Client: The target is a DUF4189 domain-containing protein from Stenotrophomonas: MRKLVVLALLSALVSCGGSGPKVWRVVAKQGDFHFVEIDERFAGNADVIGRAVADVCKEKRFCFVGVWSSKDRTPSALPMSDDAVATQLASYRQNTSTGLQKLMLKCGRFAGQDESTCFSD

The starting nanobody, numbered sequentially, is: QVQLVESGGGLVQAGGSLRLSCAASGFISELSTMRWYRQAPGKEREWVAAINLLNGSTYYADSVKGRFTISRDNAKNTVYLQMNSLKPEDTAVYYCNVQNLVVLTPNSEYWGQGTQVTVSA

Modelled complex:
């Protein structure tokens, strides 16, 4: 129940047709890689990050996303600096030719994480 | 916590059609993807099609594109695979799968028991 209410509210907030607050944006692209910045108020919210990468990669065969908080410096190109690696919140990979869709979240940044499901670099 | 039950498999002549169903029970986050896989005797299981529950985007393996259509019933956690222009090489056990895009724990992916599809020449 709580998740559904939160998702519904976030969906309304993400509708960027005008004066609504921005939750995430694509800062830059390099090939199929998208550098995404999420508002720091949502940097610990895995569901918001999930919505962001799903939206960015919608209808794309190959799509890669890195996610950073607005409190950090979002990179605009690969290779990433050590700071960009250390502050990255999420990594997403999509290849619809093989059915690959994998979102990895940085360890220690999200509640309820099992260490087997997250990344540390 | 999630159970998936496939139905609609059977024997059909080449050029024919079948419609598979996958009924899901239990809680499924809208951030999930529902998928079809298939496994022919002596072969590795391969991905066939996927539908993103959040935005409705559909994806297909090259071998079935234009012949198969994945869809869902928005009022139910039920996904369909309409299979047209069937070929003998489509013969396999077809499996339904669901996975939350946001993976916080290892128990985020569920499989059905499979339904047999046999396409005779």
């Amino acid at each position: 129940m709580r998740k559904l209410v939160v998702l519904a509210l976030l969906s309304a907030l993400v509708s960027c047709g005008g004066s609504g607050p921005k939750v995430w944006r694509v800062v830059a692209k390099q090939g199929d890689f998208h550098f995404v910045e999420i508002d720091e108020r949502f940097a610990g919210n895995a569901d918001v990050i999930g919505r962001a990468v799903a939206d960015v990669c919608k209808e794309k065969r190959f799509c890669f996303v890195g996610v950073w908080s607005s409190k950090d410096r979002t990179p605009s190109a690969l290779p990433m600096s050590d700071d960009a690696v250390a502050t990255q919140l999420a990594s997403y990979r999509q290849n619809t030719s093989t059915g690959l869709q994998k979102l990895m979240l940085k360890c220690g940044r999200f509640a309820g994480q099992d260490e087997s499901t997250c990344f540390s670099d | 916590q999630v159970q998936l039950v496939e139905s609609g498999g059977g024997l059909v002549q080449a050029g024919g059609s079948l419609r598979l169903s996958c009924a899901a029970s239990g809680f499924i986050s809208e951030l999930s993807t529902m998928r079809w896989y298939r496994q022919a005797p002596g072969k590795e299981r391969e991905w066939v099609a996927a539908i993103n529950l959040l935005n409705g985007s559909t994806y297909y393996a090259d071998s079935v594109k234009g012949r198969f259509t994945i869809s869902r019933d928005n009022a139910k956690n039920t996904v369909y695979l309409q299979m047209n222009s069937l070929k003998p090489e489509d013969t396999a056990v077809y499996y339904c799968n669901v996975q939350n895009l946001v993976v916080l724990t290892p128990n985020s992916e569920y499989w059905g028991q499979g339904t047999q599809v046999t396409v005779s020449a």

Consultant: All structures and binding effects here are computed and would need confirming by experiment.

Client: The first trial makes Glu30Asp and Glu109Asp. Binder Glu30, in CDR1, forms a salt bridge with target Arg51, while Glu109 has no stable contact. Is the pair expected to enhance or reduce affinity?

Consultant: Expected to enhance it, so this becomes the parent sequence. Asp30 keeps the bridge and Asp109 stays unengaged. Binder Leu31 gains target Gly50 and binder Thr33 hydrogen-bonds to target Gln101, though packing on target Thr117 recedes. The shorter acid may draw CDR1 closer, but neither mutation is tested alone.

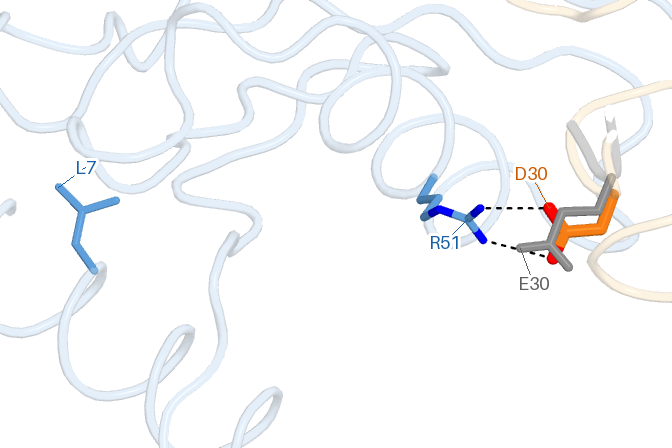
Glu30Asp with target Arg51 and Leu7, showing the old side chain in gray, the new in orange and target residues in blue. Each close-up shows one of several predicted models, with close polar atoms joined by dashes; only those that persist from model to model count as bonds in the text.

Client: Binder Asn55, in CDR2, hydrogen-bonds to target Ala54's backbone and rests on Lys58; binder Pro106, in CDR3, meets target Asp114. Should Asn55Gly with Pro106Ser be avoided?

Consultant: Yes, predicted binding drops sharply, and no reliable pose emerges. Losing the amide and loosening two loops could both contribute.

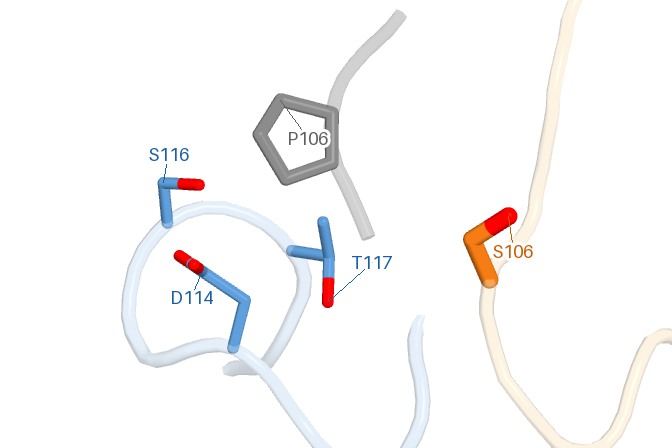
Pro106Ser, laid onto the earlier pose, with target Asp114, Ser116 and Thr117.

Client: Binder Asp30 pairs with target Arg51, and binder Val102 touches target Ala46. Which way does affinity move with Asp30Leu and Val102Ile?

Consultant: Steeply downward in the prediction, with no dependable placement. Leucine cannot form the salt bridge, a plausible cause, although isoleucine's effect is not separated.

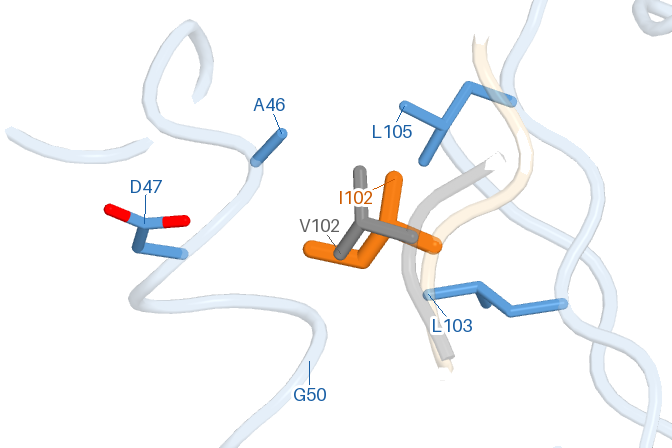
Val102Ile with target Ala46, Asp47 and Gly50.

Client: Now Val102Ile comes with Leu54Pro, where the binder's leucine lies against target Arg51. Where does this variant stand relative to the parent sequence?

Consultant: Far behind in predicted binding, and its pose is uncertain. Proline may distort CDR2, but either mutation could be responsible.

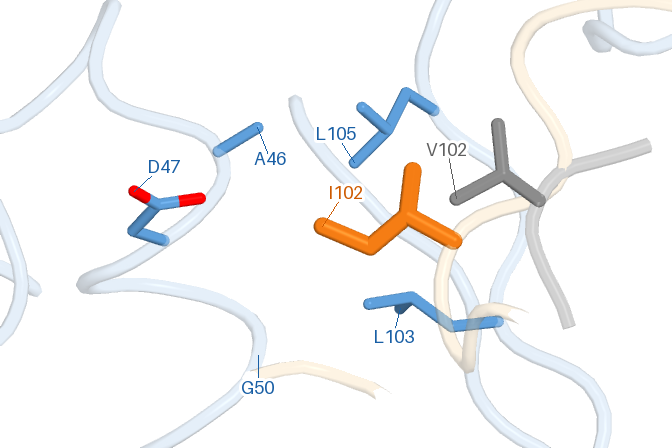
Val102Ile with target Ala46, Leu103 and Leu105.

Client: Binder Leu31 nestles against target Asp47, Gly50 and Arg51, and binder Leu54 also meets Arg51. What would you expect Leu31Phe with Leu54Ile to do to binding?

Consultant: Probably weaken it greatly; the model cannot settle on a complex. An aromatic ring and a side chain branching nearer the backbone may fit poorly against this target helix.

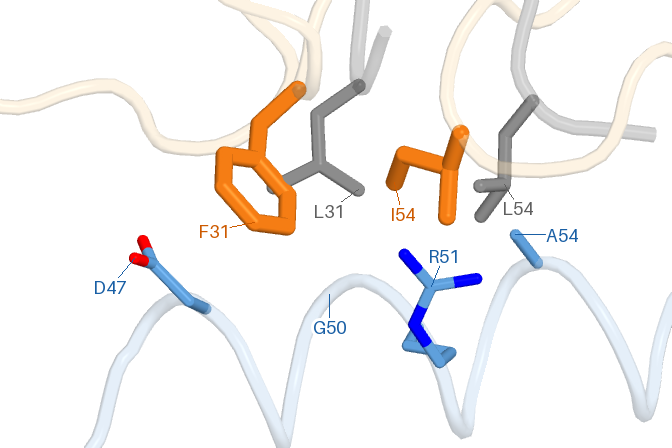
Leu31Phe and Leu54Ile with target Asp47, Gly50, Arg51 and Ala54.

Client: Take Leu31Ala with Leu104Ser. Binder Leu31 covers that same helix, and Leu104 makes backbone hydrogen bonds with target Asp114 and Thr117. Would these compromise the binder's hold?

Consultant: Yes, severely, by prediction, leaving no trustworthy pose. Serine could still make backbone bonds, so lost hydrophobic bulk at either site is a likelier explanation.

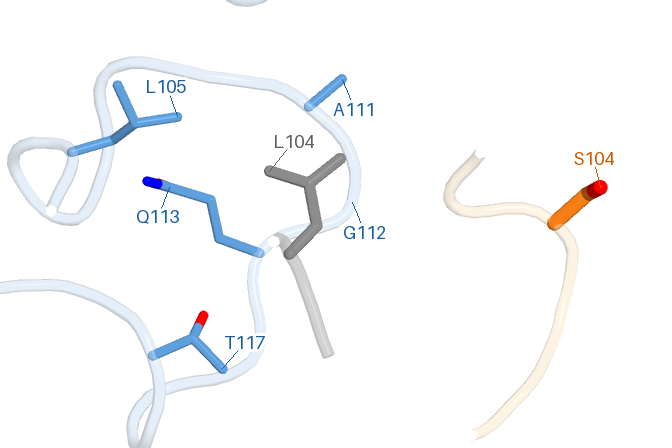
Leu104Ser, laid onto the earlier pose, with target Ala111, Gly112, Gln113 and Thr117.

Client: Asp30Gly removes the binder's acid facing target Arg51, and Asp109Glu restores the original residue at a site without lasting contacts. Is that expected to enhance or reduce affinity?

Consultant: Expected to reduce it. Neither new residue engages the target, and binder Thr33 loses its hydrogen bond. Binder Tyr59 gains one to target Glu59's backbone and packing on target Thr117 returns, but these apparently cannot replace the salt bridge.

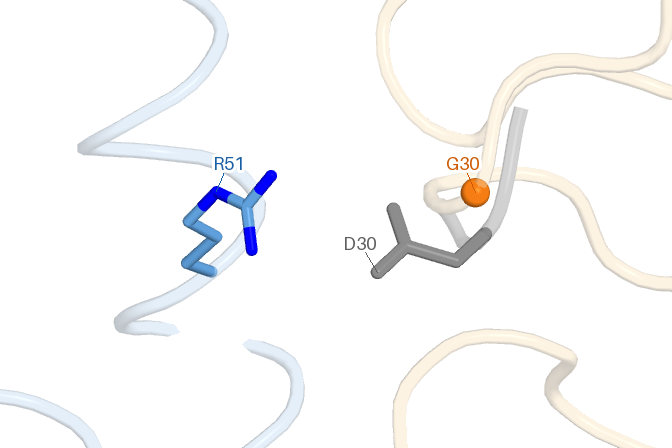
Asp30Gly with target Arg51.

Client: In CDR3, binder Leu101 sits against target Gly50, Tyr92 and Leu103, while binder Val103 grazes target Thr117. Should Leu101Tyr with Val103Asp be avoided?

Consultant: Yes, modelled binding falls steeply, with no convincing arrangement. Tyrosine may crowd this largely hydrophobic patch, and aspartate may pay a penalty for shedding water.

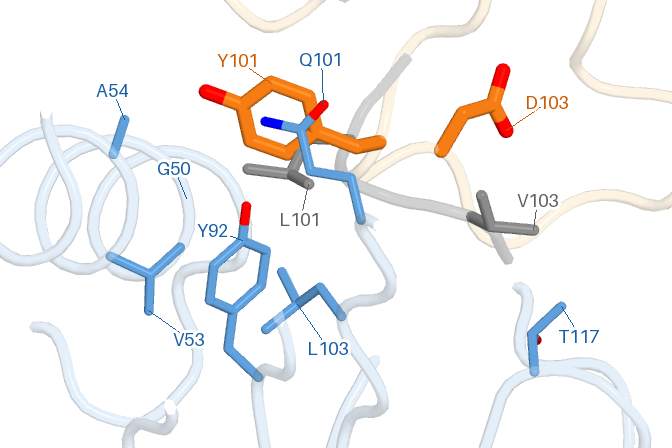
Leu101Tyr and Val103Asp with target Gly50, Tyr92, Leu103 and Thr117.

Client: Binder Asn55 contacts target Ala54 and Lys58, and binder Val102 contacts target Ala46. Which way does affinity move with Asn55Gln and Val102Ile?

Consultant: Upward, by prediction, and both enter the parent sequence. Gln55 keeps the hydrogen bond and packing, and Ile102 still meets Ala46. Binder Ser57 now hydrogen-bonds to target Glu59, and binder Val103 regains target Thr117. Slightly larger side chains of the same chemistry may seat the loops better. Since Ile102 is tolerated here, suspicion for the earlier losses shifts to Asp30Leu and Leu54Pro.

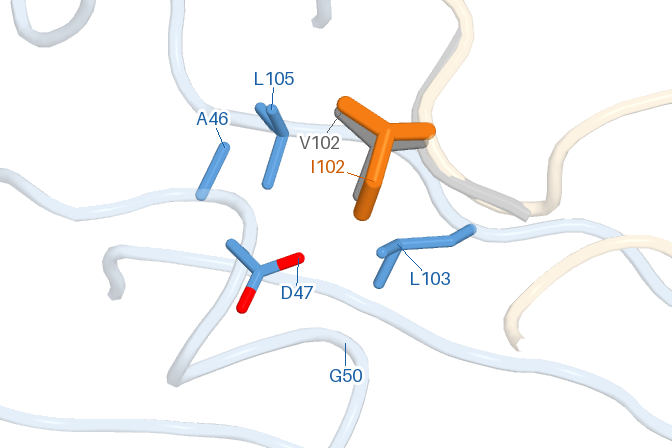
Val102Ile with target Ala46, Asp47, Gly50, Leu103 and Leu105.

Client: Gln55Asp replaces the binder's amide bonded to target Ala54, and Leu101Met replaces the leucine on target Gly50, Tyr92 and Leu103. Where does this variant stand?

Consultant: Far behind the parent sequence in predicted binding. Asp55 still touches target Lys58 but cannot donate the hydrogen bond, and binder Ser57 loses its bond too. Met101 keeps Tyr92 and gains a backbone bond with Leu103, yet no longer packs on Gly50 or Leu103. Either loss could matter.

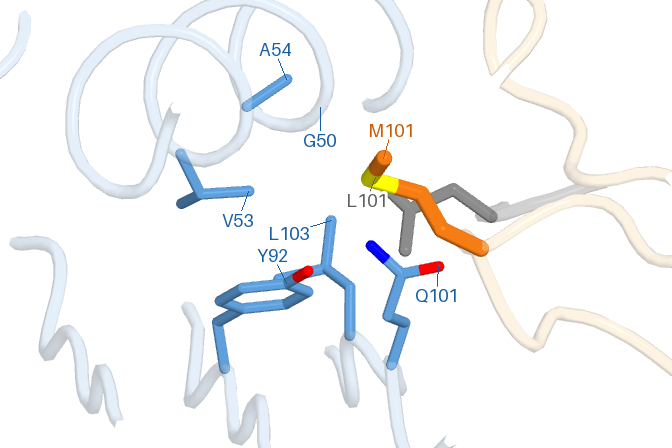
Leu101Met with target Gly50, Tyr92 and Leu103.

Client: Binder Arg35 only brushes target Gly99 and Gln101, and binder Leu54 now lightly touches target Arg51 and Ala54. What would you expect from Arg35Pro with Leu54Phe?

Consultant: Probably much weaker binding. Phe54 packs on both helix residues, while Pro35 has no stable contact. CDR3 gains contacts with target Lys102 and Leu103, but binder Leu101 leaves target Gly50, and binder Thr33 and Ser57 lose their hydrogen bonds. Proline may disturb the nanobody's strand, or the ring may displace the binder.

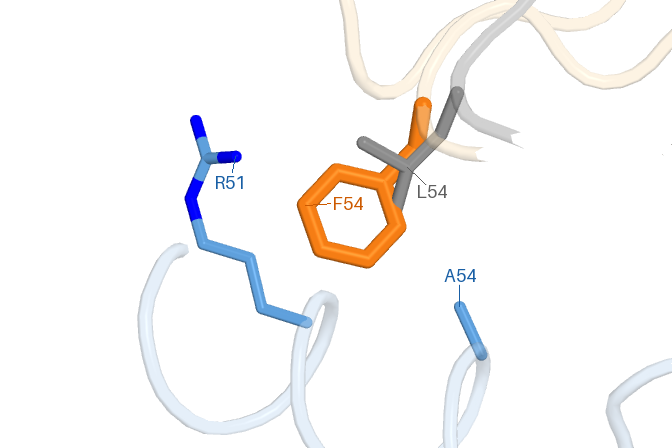
Leu54Phe with target Arg51 and Ala54.

Client: Binder Asn52 just reaches target Gln101, and binder Leu104 bonds through its backbone to target Asp114 and Thr117. Would Asn52Tyr with Leu104Gln compromise the hold?

Consultant: Yes, the predicted loss is large. Tyr52 lies against Gln101. Gln104 keeps the Thr117 bond but trades Asp114 for target Lys102 and Leu103, while binder Val103 and Pro106 lose packing. This suggests CDR3 is pulled out of place, though tyrosine's bulk may contribute.

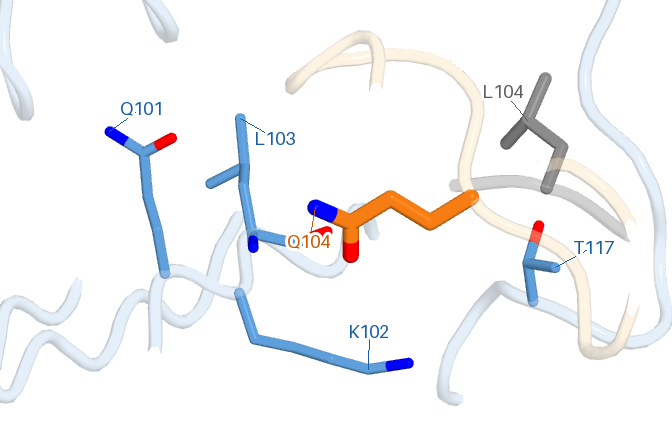
Leu104Gln with target Lys102, Leu103 and Thr117, the old binder laid onto the new pose.

Client: Leu54Glu and Gln55Trp alter neighbouring binder residues, one skimming target Arg51 and Ala54, the other contacting Ala54 and Lys58. Are they expected to enhance or reduce affinity?

Consultant: Expected to reduce it greatly, with no credible pose. Glutamate might seem suited to Arg51, but binder Asp30 already pairs with it, and tryptophan may be too large for the amide's place.

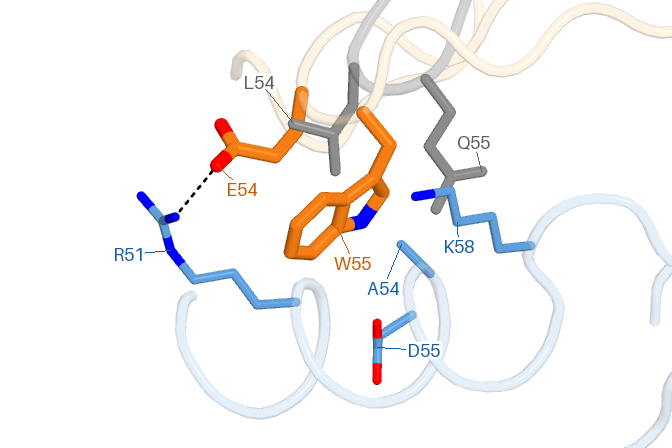
Leu54Glu and Gln55Trp with target Arg51, Ala54, Asp55 and Lys58.

Client: Binder Asn52 makes only glancing contact with target Gln101, and binder Asn100 has no steady partner. Should Asn52Glu with Asn100Pro be avoided?

Consultant: No, predicted binding rises, and both join the parent sequence. Glu52 hydrogen-bonds to Gln101, and binder Arg35 bonds to Gln101 and target Gly99's backbone. Binder Pro106 regains target Thr117, while binder Thr33 loses its bond and Trp47 leaves target Ser97. Glutamate's reach may suit Gln101, and Pro100, still without contacts, may stiffen CDR3; their shares are unknown.

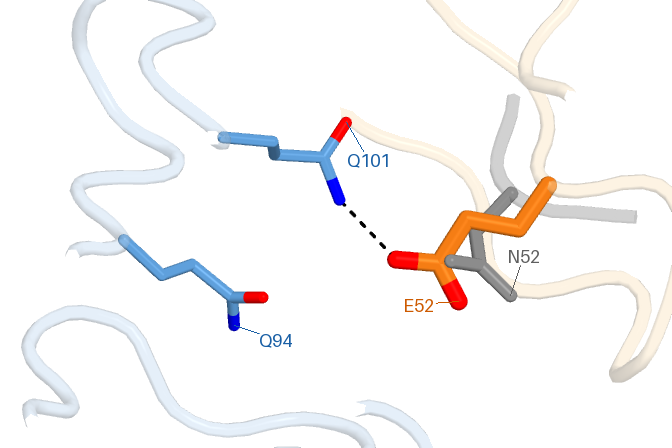
Asn52Glu with target Gln94 and Gln101.

Client: Binder Tyr59 rests on target Thr96, and binder Pro106 on target Asp114 and Thr117. Which way does affinity move with Tyr59Ser and Pro106Thr?

Consultant: Downward, in the model. Ser59 still touches Thr96. Thr106 swaps proline's packing for a backbone hydrogen bond to Asp114, binder Thr105 also meets Asp114, and binder Thr33 regains its bond. The two rings may offer surface or rigidity that these gains cannot replace.

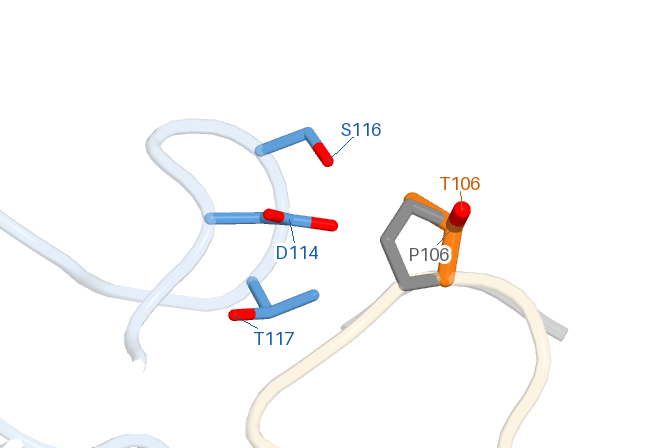
Pro106Thr with target Asp114, Ser116 and Thr117.

Client: Which design is best overall?

Consultant: The one carrying Glu30Asp, Asn52Glu, Asn55Gln, Asn100Pro, Val102Ile and Glu109Asp, with a confidently modelled interface and far stronger predicted binding than the start: QVQLVESGGGLVQAGGSLRLSCAASGFISDLSTMRWYRQAPGKEREWVAAIELLQGSTYYADSVKGRFTISRDNAKNTVYLQMNSLKPEDTAVYYCNVQPLIVLTPNSDYWGQGTQVTVSA

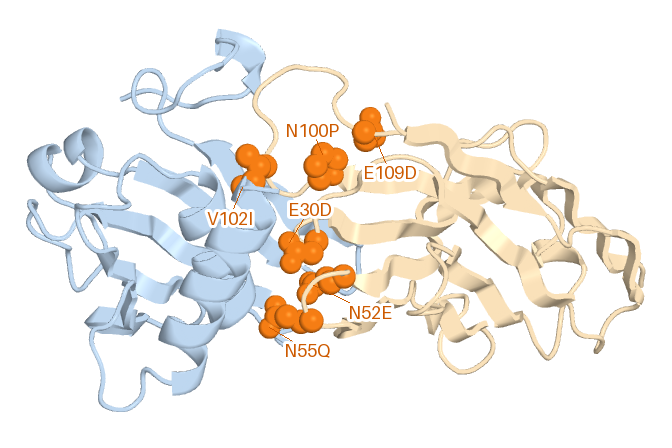
The final complex, with the target pale blue, the binder pale orange and side chains differing from the start as orange spheres.

Client: What does this target want from a binder?

Consultant: Along the target's helix, the predictions favor an acid at binder position 30 for Arg51, leucine at 31, and an amide at 55 donating to Ala54's backbone. On the polar side, they favor binder Glu52 and Arg35 around target Gln101, Ser57 for target Glu59, and aromatic Trp47 and Tyr59 against the target loop around Thr96 to Gly99.

In CDR3, they favor aliphatic side chains: Leu101 on target Gly50, Tyr92 and Leu103, Ile102 on target Ala46, and Val103, Leu104 and Pro106 along target Asp114 and Thr117.

They disfavor removing the acid at 30, adding aromatics at 31, 52, 54, 55 or 101, putting proline at 35 or 54, and making those CDR3 contacts polar. Because mutations come in pairs, each single-position preference remains an inference.